# Editing a minibinder against a Clostridiaceae Rho guanine nucleotide exchange factor

Target sequence: MKKDVIISIRGKQELGDPEADVIELTTAGRFYRRGRAYYVSYEESEMTGLLGTRTTLKVQPDTVSVIRTGLSPSQLVFERGKRHVTLYHTEYGSMEVAVSTERIEHALTDEGGTIEVRYAIEIDHVHAGINELSVSVRDA

Starting binder: MSVAEMIRDFLQNYGKMSKEERKEKLKEIVKKGKEEGKYDELRELLKVLYQLFPGQIDYSEFFKELQ

A model of the two together, with the target as the first chain:
């Protein structure tokens, strides 16, 4: 299965008021299944500063990976109860970024659905913040 | 303090700041970086913030300023 979809991506800062400070990105993309994984894929735009980059969310039973290819390659791995470390090389130096995933919930079928992840970020072993990411996938 | 040092300090203190403090500090960093011609460093900061904290800041607003 592979089809065209509308992808809505919402992020939150720390929870207090679930309706406050929500910024939503909506984009066209593709949704497909390969083996036991679902893939949600879209091209980044100038609005995000990542023009020329394709972002793919690979959704596995206990893991969500955000894979960026093209002009701004990167990878973030969300795995329930795990700390994943990635090294970011930037114009202002290298940073060790650790992602500690508090909650992963996803309800995807061939018809689409939702992905929700709550996680904490550390930069060079210092707590940098918490985010809650919500992604919805529906037919175009 | 160099723009690079300001950026690292901002990222390491991100969780200690309010939404308004983050916005004000980010504006300060962007202003200083533009004055010093550090456009690539500023774009990289915004890309990192978008990748780590999607939806917390309106990044398009800042990218327009760096045109």

All structures and binding changes here are computed predictions, not experimental observations.

## Leu52Val

Q: What is the verdict on binder edit Leu52Val: tighter, looser or the same binding?

A: Looser, by prediction. In helix 3, leucine rests against the target's Leu76, Val97 and Ile121. Valine keeps the backbone hydrogen bond to target Tyr119 but reaches only Ile121, so it is probably too short for this hydrophobic patch. The starting design remains the parent.

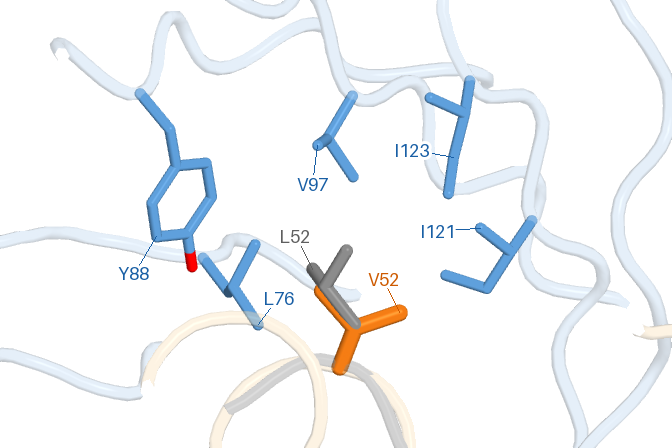
Leu52Val near target Leu76, Val97 and Ile121, with the old side chain gray, the new one orange and target residues blue. Here and below, any dashes link polar atoms that lie close in one sampled model; a bond that most other predictions lack is treated as absent in the text.

## Tyr14Phe

Q: Should Tyr14Phe be considered a gain-of-binding variant?

A: Yes, it is predicted to gain binding and becomes the parent. Without its hydroxyl, this helix 1 ring only grazes target Ala128, which tyrosine lay against. Binder Gln12 gains contacts with target Val126 and Ile123, including a hydrogen bond to the latter's backbone, though how the edit brings this about is unclear.

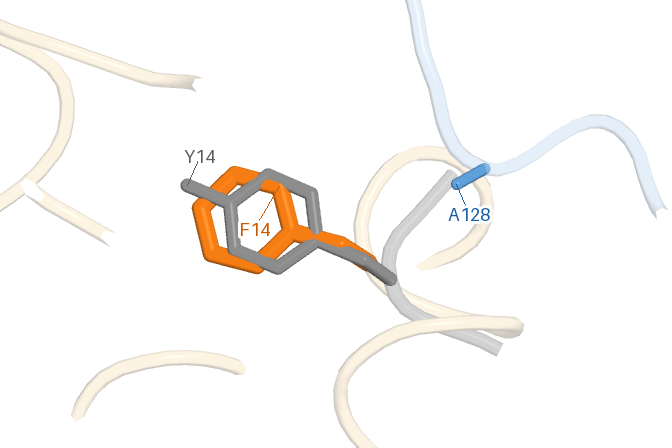
Tyr14Phe beside target Ala128.

## Glu41Leu

Q: Would Glu41Leu bind more weakly than the parent, or more strongly?

A: More weakly, the prediction says, so it is dropped. The helix 3 glutamate touches target Glu91 and Tyr92, while leucine keeps only Tyr92. This loop may suit a polar neighbor despite its negative charge.

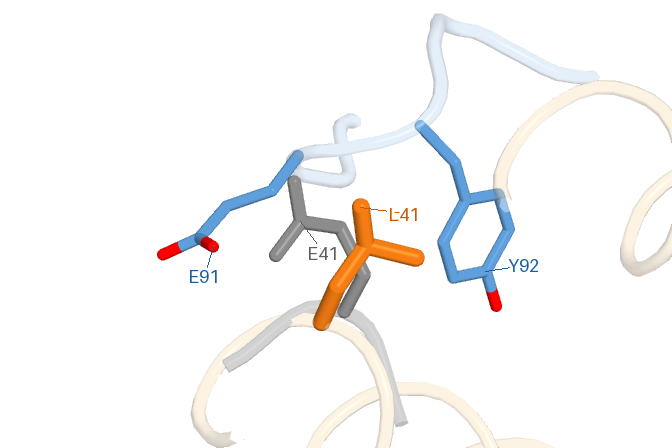
Glu41Leu with target Glu91 and Tyr92.

## Asp40Ser

Q: Would you expect Asp40Ser to help the binder engage the target?

A: No, predicted engagement is about the same, and the parent stays. Aspartate in helix 3 sits against target Glu91, which serine hardly reaches. Losing contact and removing a like charge may offset each other.

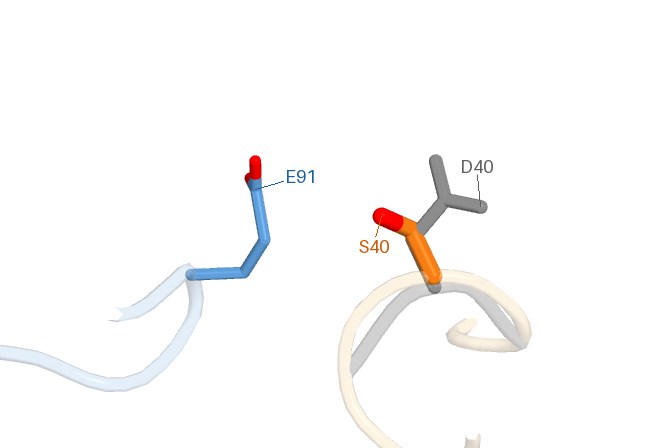
Asp40Ser beside target Glu91.

## Pro54Ile

Q: Is Pro54Ile bad news for binding?

A: Yes, predicted binding suffers, so proline stays. Both residues touch target Leu133 and hydrogen-bond to target Asn131 through the backbone. However, binder Gln51 loses target Ser74, and binder Phe53 loses target Gly129. Proline's rigidity may hold this loop and its neighbors in position.

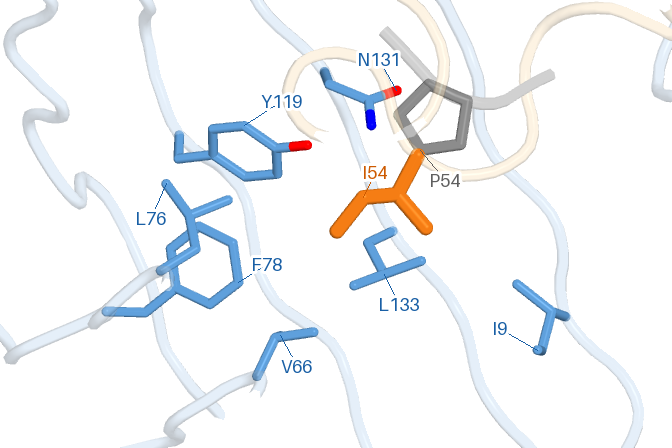
Pro54Ile among target residues including Asn131 and Leu133.

## Arg22Tyr

Q: If Arg22Tyr were built, would it beat the parent at binding?

A: Probably not; it is predicted to fall far short and is discarded. The helix 2 arginine only brushes target Gln13, and tyrosine makes no lasting contact. Binder Gln12 loses its hydrogen bond to target Ile123, but the contacts hardly explain so large a drop.

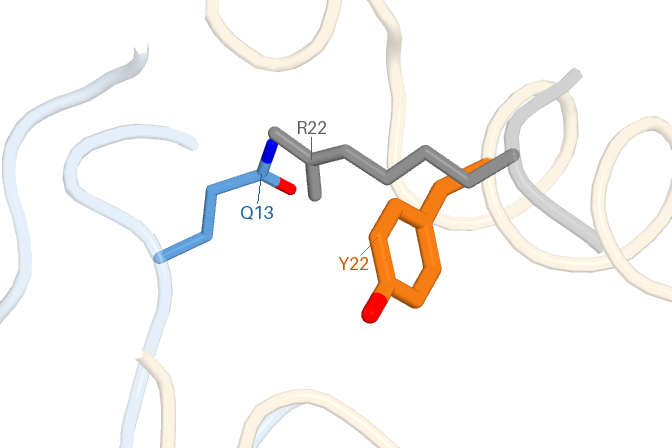
Arg22Tyr near target Gln13.

## Asn13Tyr

Q: Is binding tighter, looser or the same with Asn13Tyr?

A: Looser, as modelled, so asparagine stays. It grazes target Ala128 from helix 1, whereas tyrosine finds no steady partner. Binder Arg8 loses its salt bridge to target Asp124, and binder Gln12 its bond to target Ile123, suggesting an indirect effect on how the helix sits.

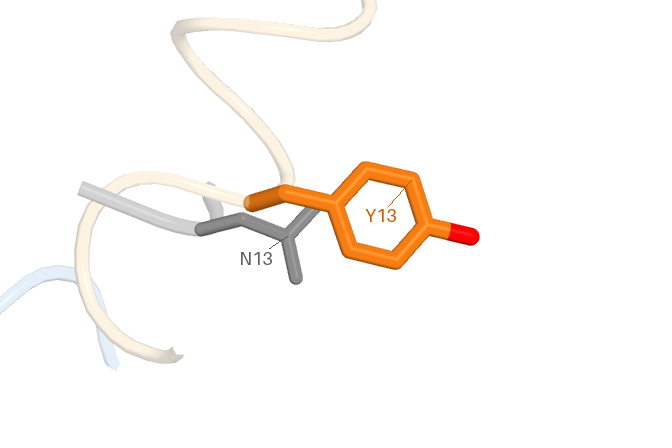
Asn13Tyr, with no target residue close enough to draw.

## Gln51Leu

Q: Does Gln51Leu count as a gain-of-binding variant?

A: No, it is predicted to be neutral and is not adopted. Glutamine in helix 3 hydrogen-bonds to target Ser74, while leucine instead leans on target Leu76 and Tyr88. Hydrophobic contact apparently makes up for the lost bond.

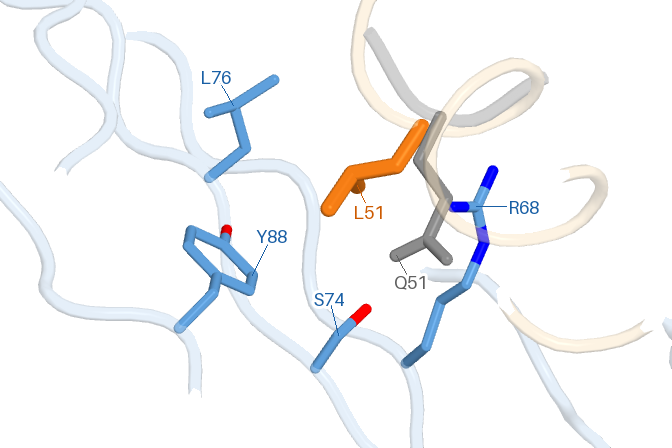
Gln51Leu with target Ser74, Leu76 and Tyr88.

## Gln12Arg

Q: Would Gln12Arg be a weaker binder than the parent, or a stronger one?

A: Far weaker, by prediction, so glutamine stays. Arginine forms a salt bridge from helix 1 to target Asp124, but gives up the hydrogen bond to target Ile123's backbone and the packing against Ile123 and Val126. Binder Pro54 also loses its bond to target Asn131. Charge pairing seems a poor substitute for glutamine's fit.

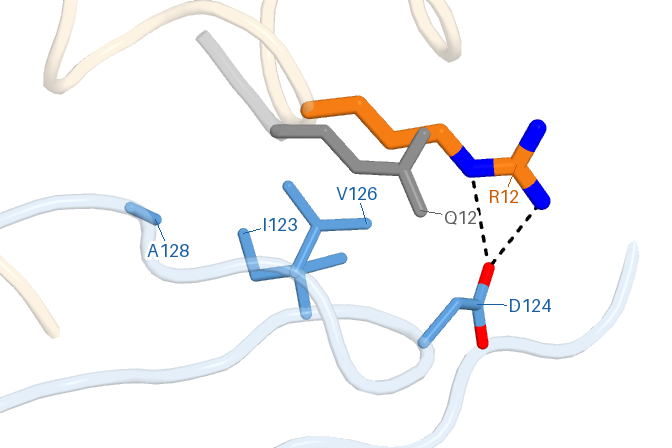
Gln12Arg with target Ile123, Asp124 and Val126.

## Asn13Asp

Q: Should Asn13Asp help the binder engage the target?

A: No, it is expected to hinder engagement and is dropped. Aspartate loses asparagine's faint contact with target Ala128. As with tyrosine, the links from binder Arg8 to target Asp124 and binder Gln12 to target Ile123 break. Aspartate matches asparagine in size, so bulk alone is unlikely to explain this position's preference.

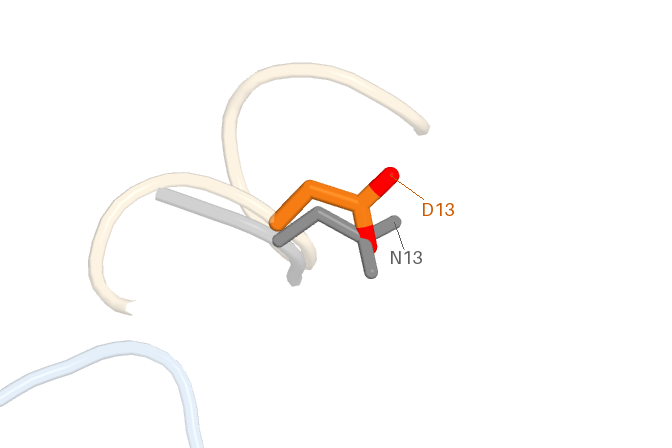
Asn13Asp, with no target residue near enough to show.

## Gln56Tyr

Q: Does Gln56Tyr spell trouble for binding?

A: Yes, predicted binding suffers badly, and the edit is rejected. This loop glutamine hydrogen-bonds to target Gln13 and Asn131. Tyrosine trades those bonds for ones to the backbone of target Lys12 and Glu132 and spreads across Gly11 and Lys12. Meanwhile binder Ile7 and Leu11 lose target Tyr92, so accommodating the ring may shift the whole binder.

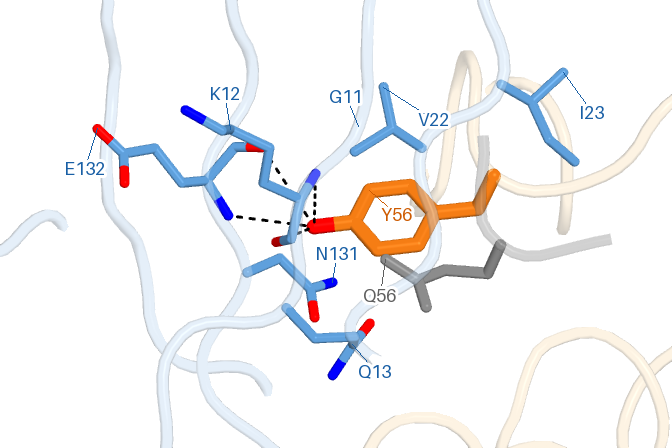
Gln56Tyr near target Gly11, Lys12, Gln13, Asn131 and Glu132.

## Asp58Ser

Q: Assuming Asp58Ser were made, would it outdo the parent?

A: Probably not; its predicted binding is weaker, so aspartate stays. Either loop residue only skims target Ile23, and the contacts offer no explanation. Aspartate might help stabilize the binder's own loop.

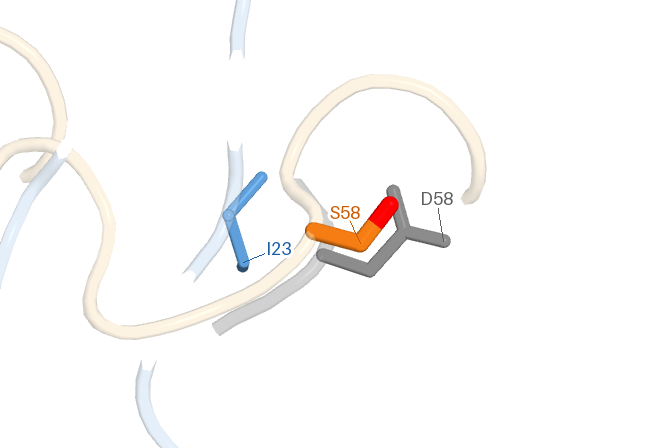
Asp58Ser beside target Ile23.

## Gln12Ser

Q: What is the call on Gln12Ser: tighter, looser or unchanged?

A: Looser, by prediction, and the parent stands. Serine merely grazes target Val126 and His127 and, like arginine, lacks the bond to target Ile123's backbone. Glutamine's amide appears to have the right reach for it.

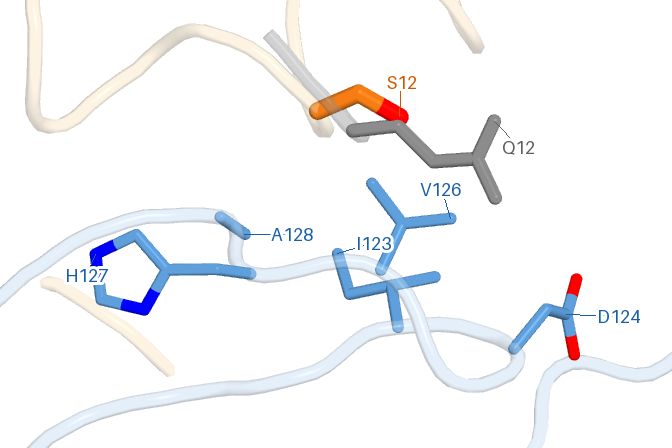
Gln12Ser with target Ile123, Val126 and His127.

## Gln51Glu

Q: Is Gln51Glu a gain-of-binding variant?

A: Yes, it gains predicted binding and becomes the parent, carrying Phe14 along. Glutamate keeps the hydrogen bond to target Ser74 and adds one to target Tyr88, which binder Val48 now touches too. A carboxylate can accept bonds from both hydroxyls, which may explain its advantage over glutamine and leucine.

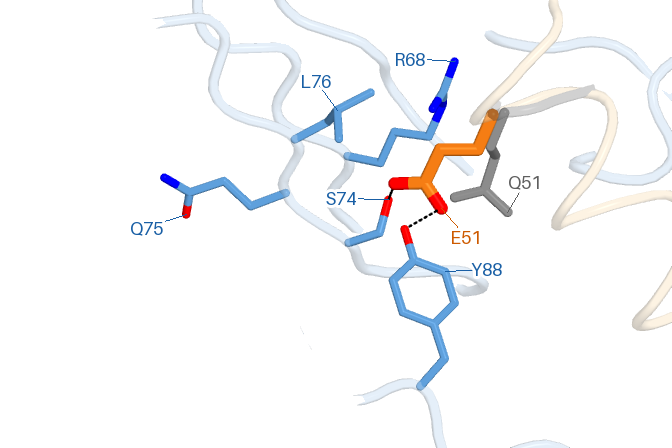
Gln51Glu with target Arg68, Ser74 and Tyr88.

## Glu41Leu with Glu51 present

Q: Would Glu41Leu bind more weakly or more strongly than this new parent?

A: More weakly, the prediction again says, so it is dropped. Leucine keeps target Tyr92 and loses Glu91, and binder Gln12 once more lets go of target Ile123's backbone and Val126. The cost appears to extend to helix 1 in both backgrounds.

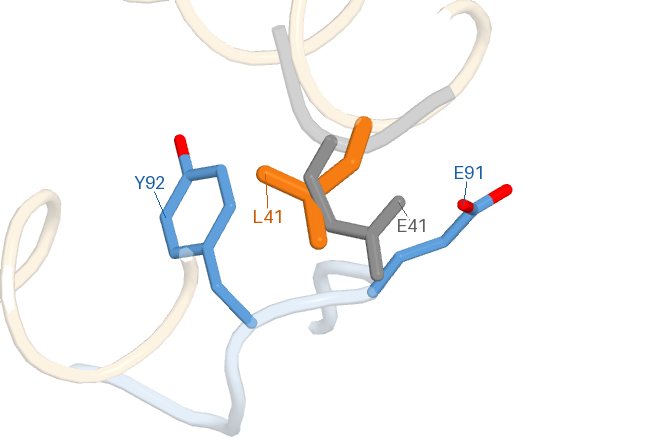
Glu41Leu beside target Glu91 and Tyr92.

## Phe14Tyr

Q: Would you expect Phe14Tyr to improve engagement?

A: No, it is predicted to hinder it, so phenylalanine stays. Both rings scarcely touch target Ala128, and no other contact changes. The preference for phenylalanine thus holds in both directions, but the contacts do not explain it.

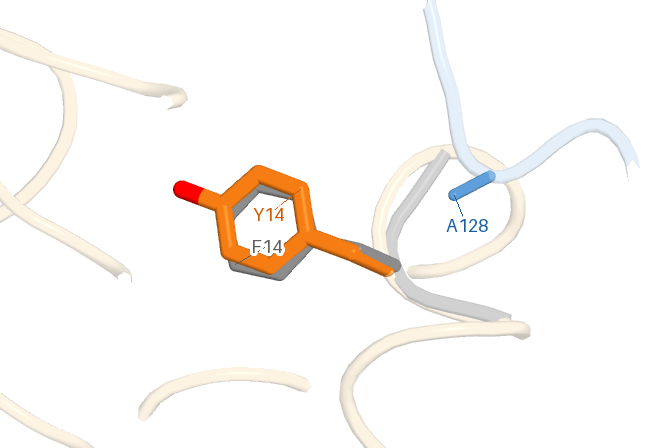
Phe14Tyr next to target Ala128.

## Glu44Tyr

Q: Is binder edit Glu44Tyr bad news for binding?

A: Yes, modelled binding falls, and glutamate stays. From helix 3 it lies along target Thr90, Glu91 and Tyr92 and bonds to Glu91's backbone. Tyrosine keeps only Thr90 and bonds to target His89's backbone instead, while binder Ile7 and Leu11 lose Tyr92. Fitting this loop seems to matter more than avoiding like charges.

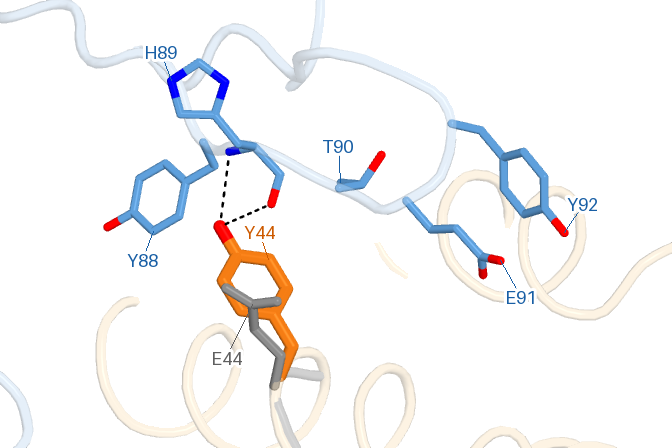
Glu44Tyr with target His89, Thr90, Glu91 and Tyr92.

## Glu41Phe

Q: If built, would Glu41Phe beat the parent at binding?

A: Probably not; it falls short in the prediction and is discarded. Phenylalanine touches target Thr90 and Tyr92 but, like leucine, loses Glu91. Although binder Lys38 gains a salt bridge to Glu91, binder Ile7 and Leu11 lose Tyr92. Neither hydrophobic replacement seems to fit as glutamate does.

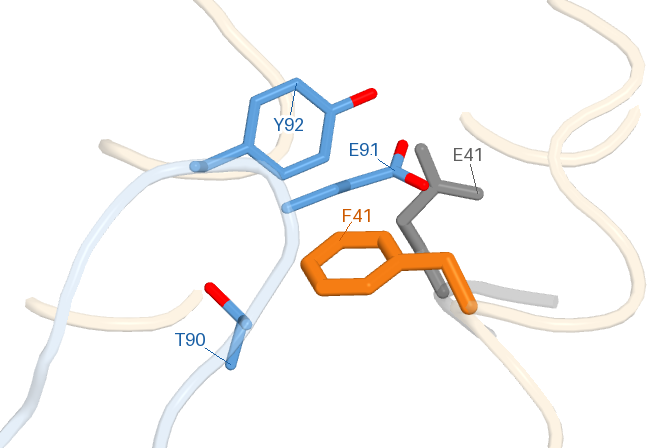
Glu41Phe with target Thr90, Glu91 and Tyr92.

## Lys19Arg

Q: Does Lys19Arg make binding tighter, looser or the same?

A: About the same, by prediction, so lysine stays. It forms a salt bridge from helix 2 to target Asp21. Arginine replaces this with hydrogen bonds to target Gln13 and the backbone of Gly11 and Asp21, apparently an even trade.

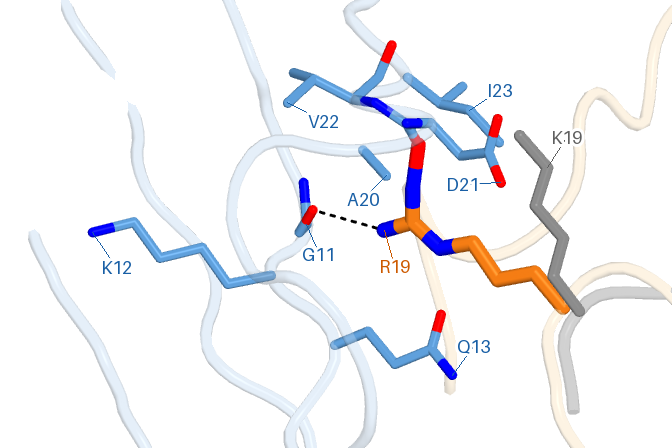
Lys19Arg near target Gly11, Gln13 and Asp21.

## What this target wants

The best design carries Tyr14Phe and Gln51Glu. It is predicted to bind far better than the start, with a confidently modelled interface.

Final binder: MSVAEMIRDFLQNFGKMSKEERKEKLKEIVKKGKEEGKYDELRELLKVLYELFPGQIDYSEFFKELQ

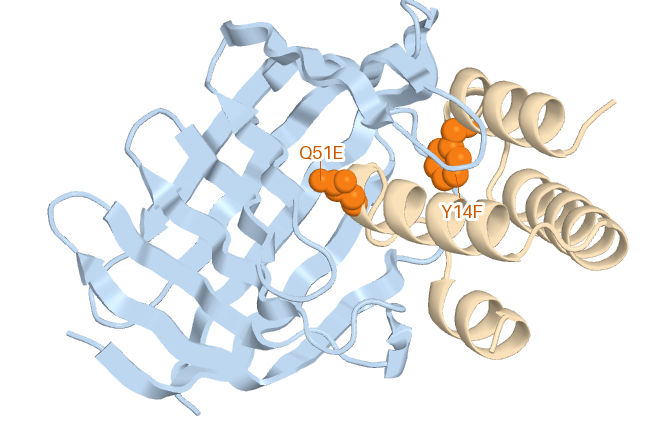
The final complex, with the target pale blue, the binder pale orange and the changed side chains as orange spheres.

The predictions favor a hydrophobic center, with binder Leu52 reaching target Val97 and Ile121 and a rigid Pro54 against target Leu133. Binder Ile7 and Leu11, never edited, cover target Tyr92, a contact lost in several variants predicted to be weaker.

Around this center they favor well-placed polar groups: binder Glu51 for target Ser74 and Tyr88, Gln12 for target Ile123's backbone, Gln56 for target Asn131, and Glu41 and Glu44 along the target's Thr90–Tyr92 loop. Binder Asn13, Phe14, Arg22 and Asp58 are preferred despite limited direct contact, while position 19 tolerates arginine and position 40 serine.

They disfavor shortening Leu52, replacing Gln12 even for a salt bridge, placing hydrophobic side chains at binder position 41, and putting tyrosine at binder positions 13, 14, 22, 44 or 56.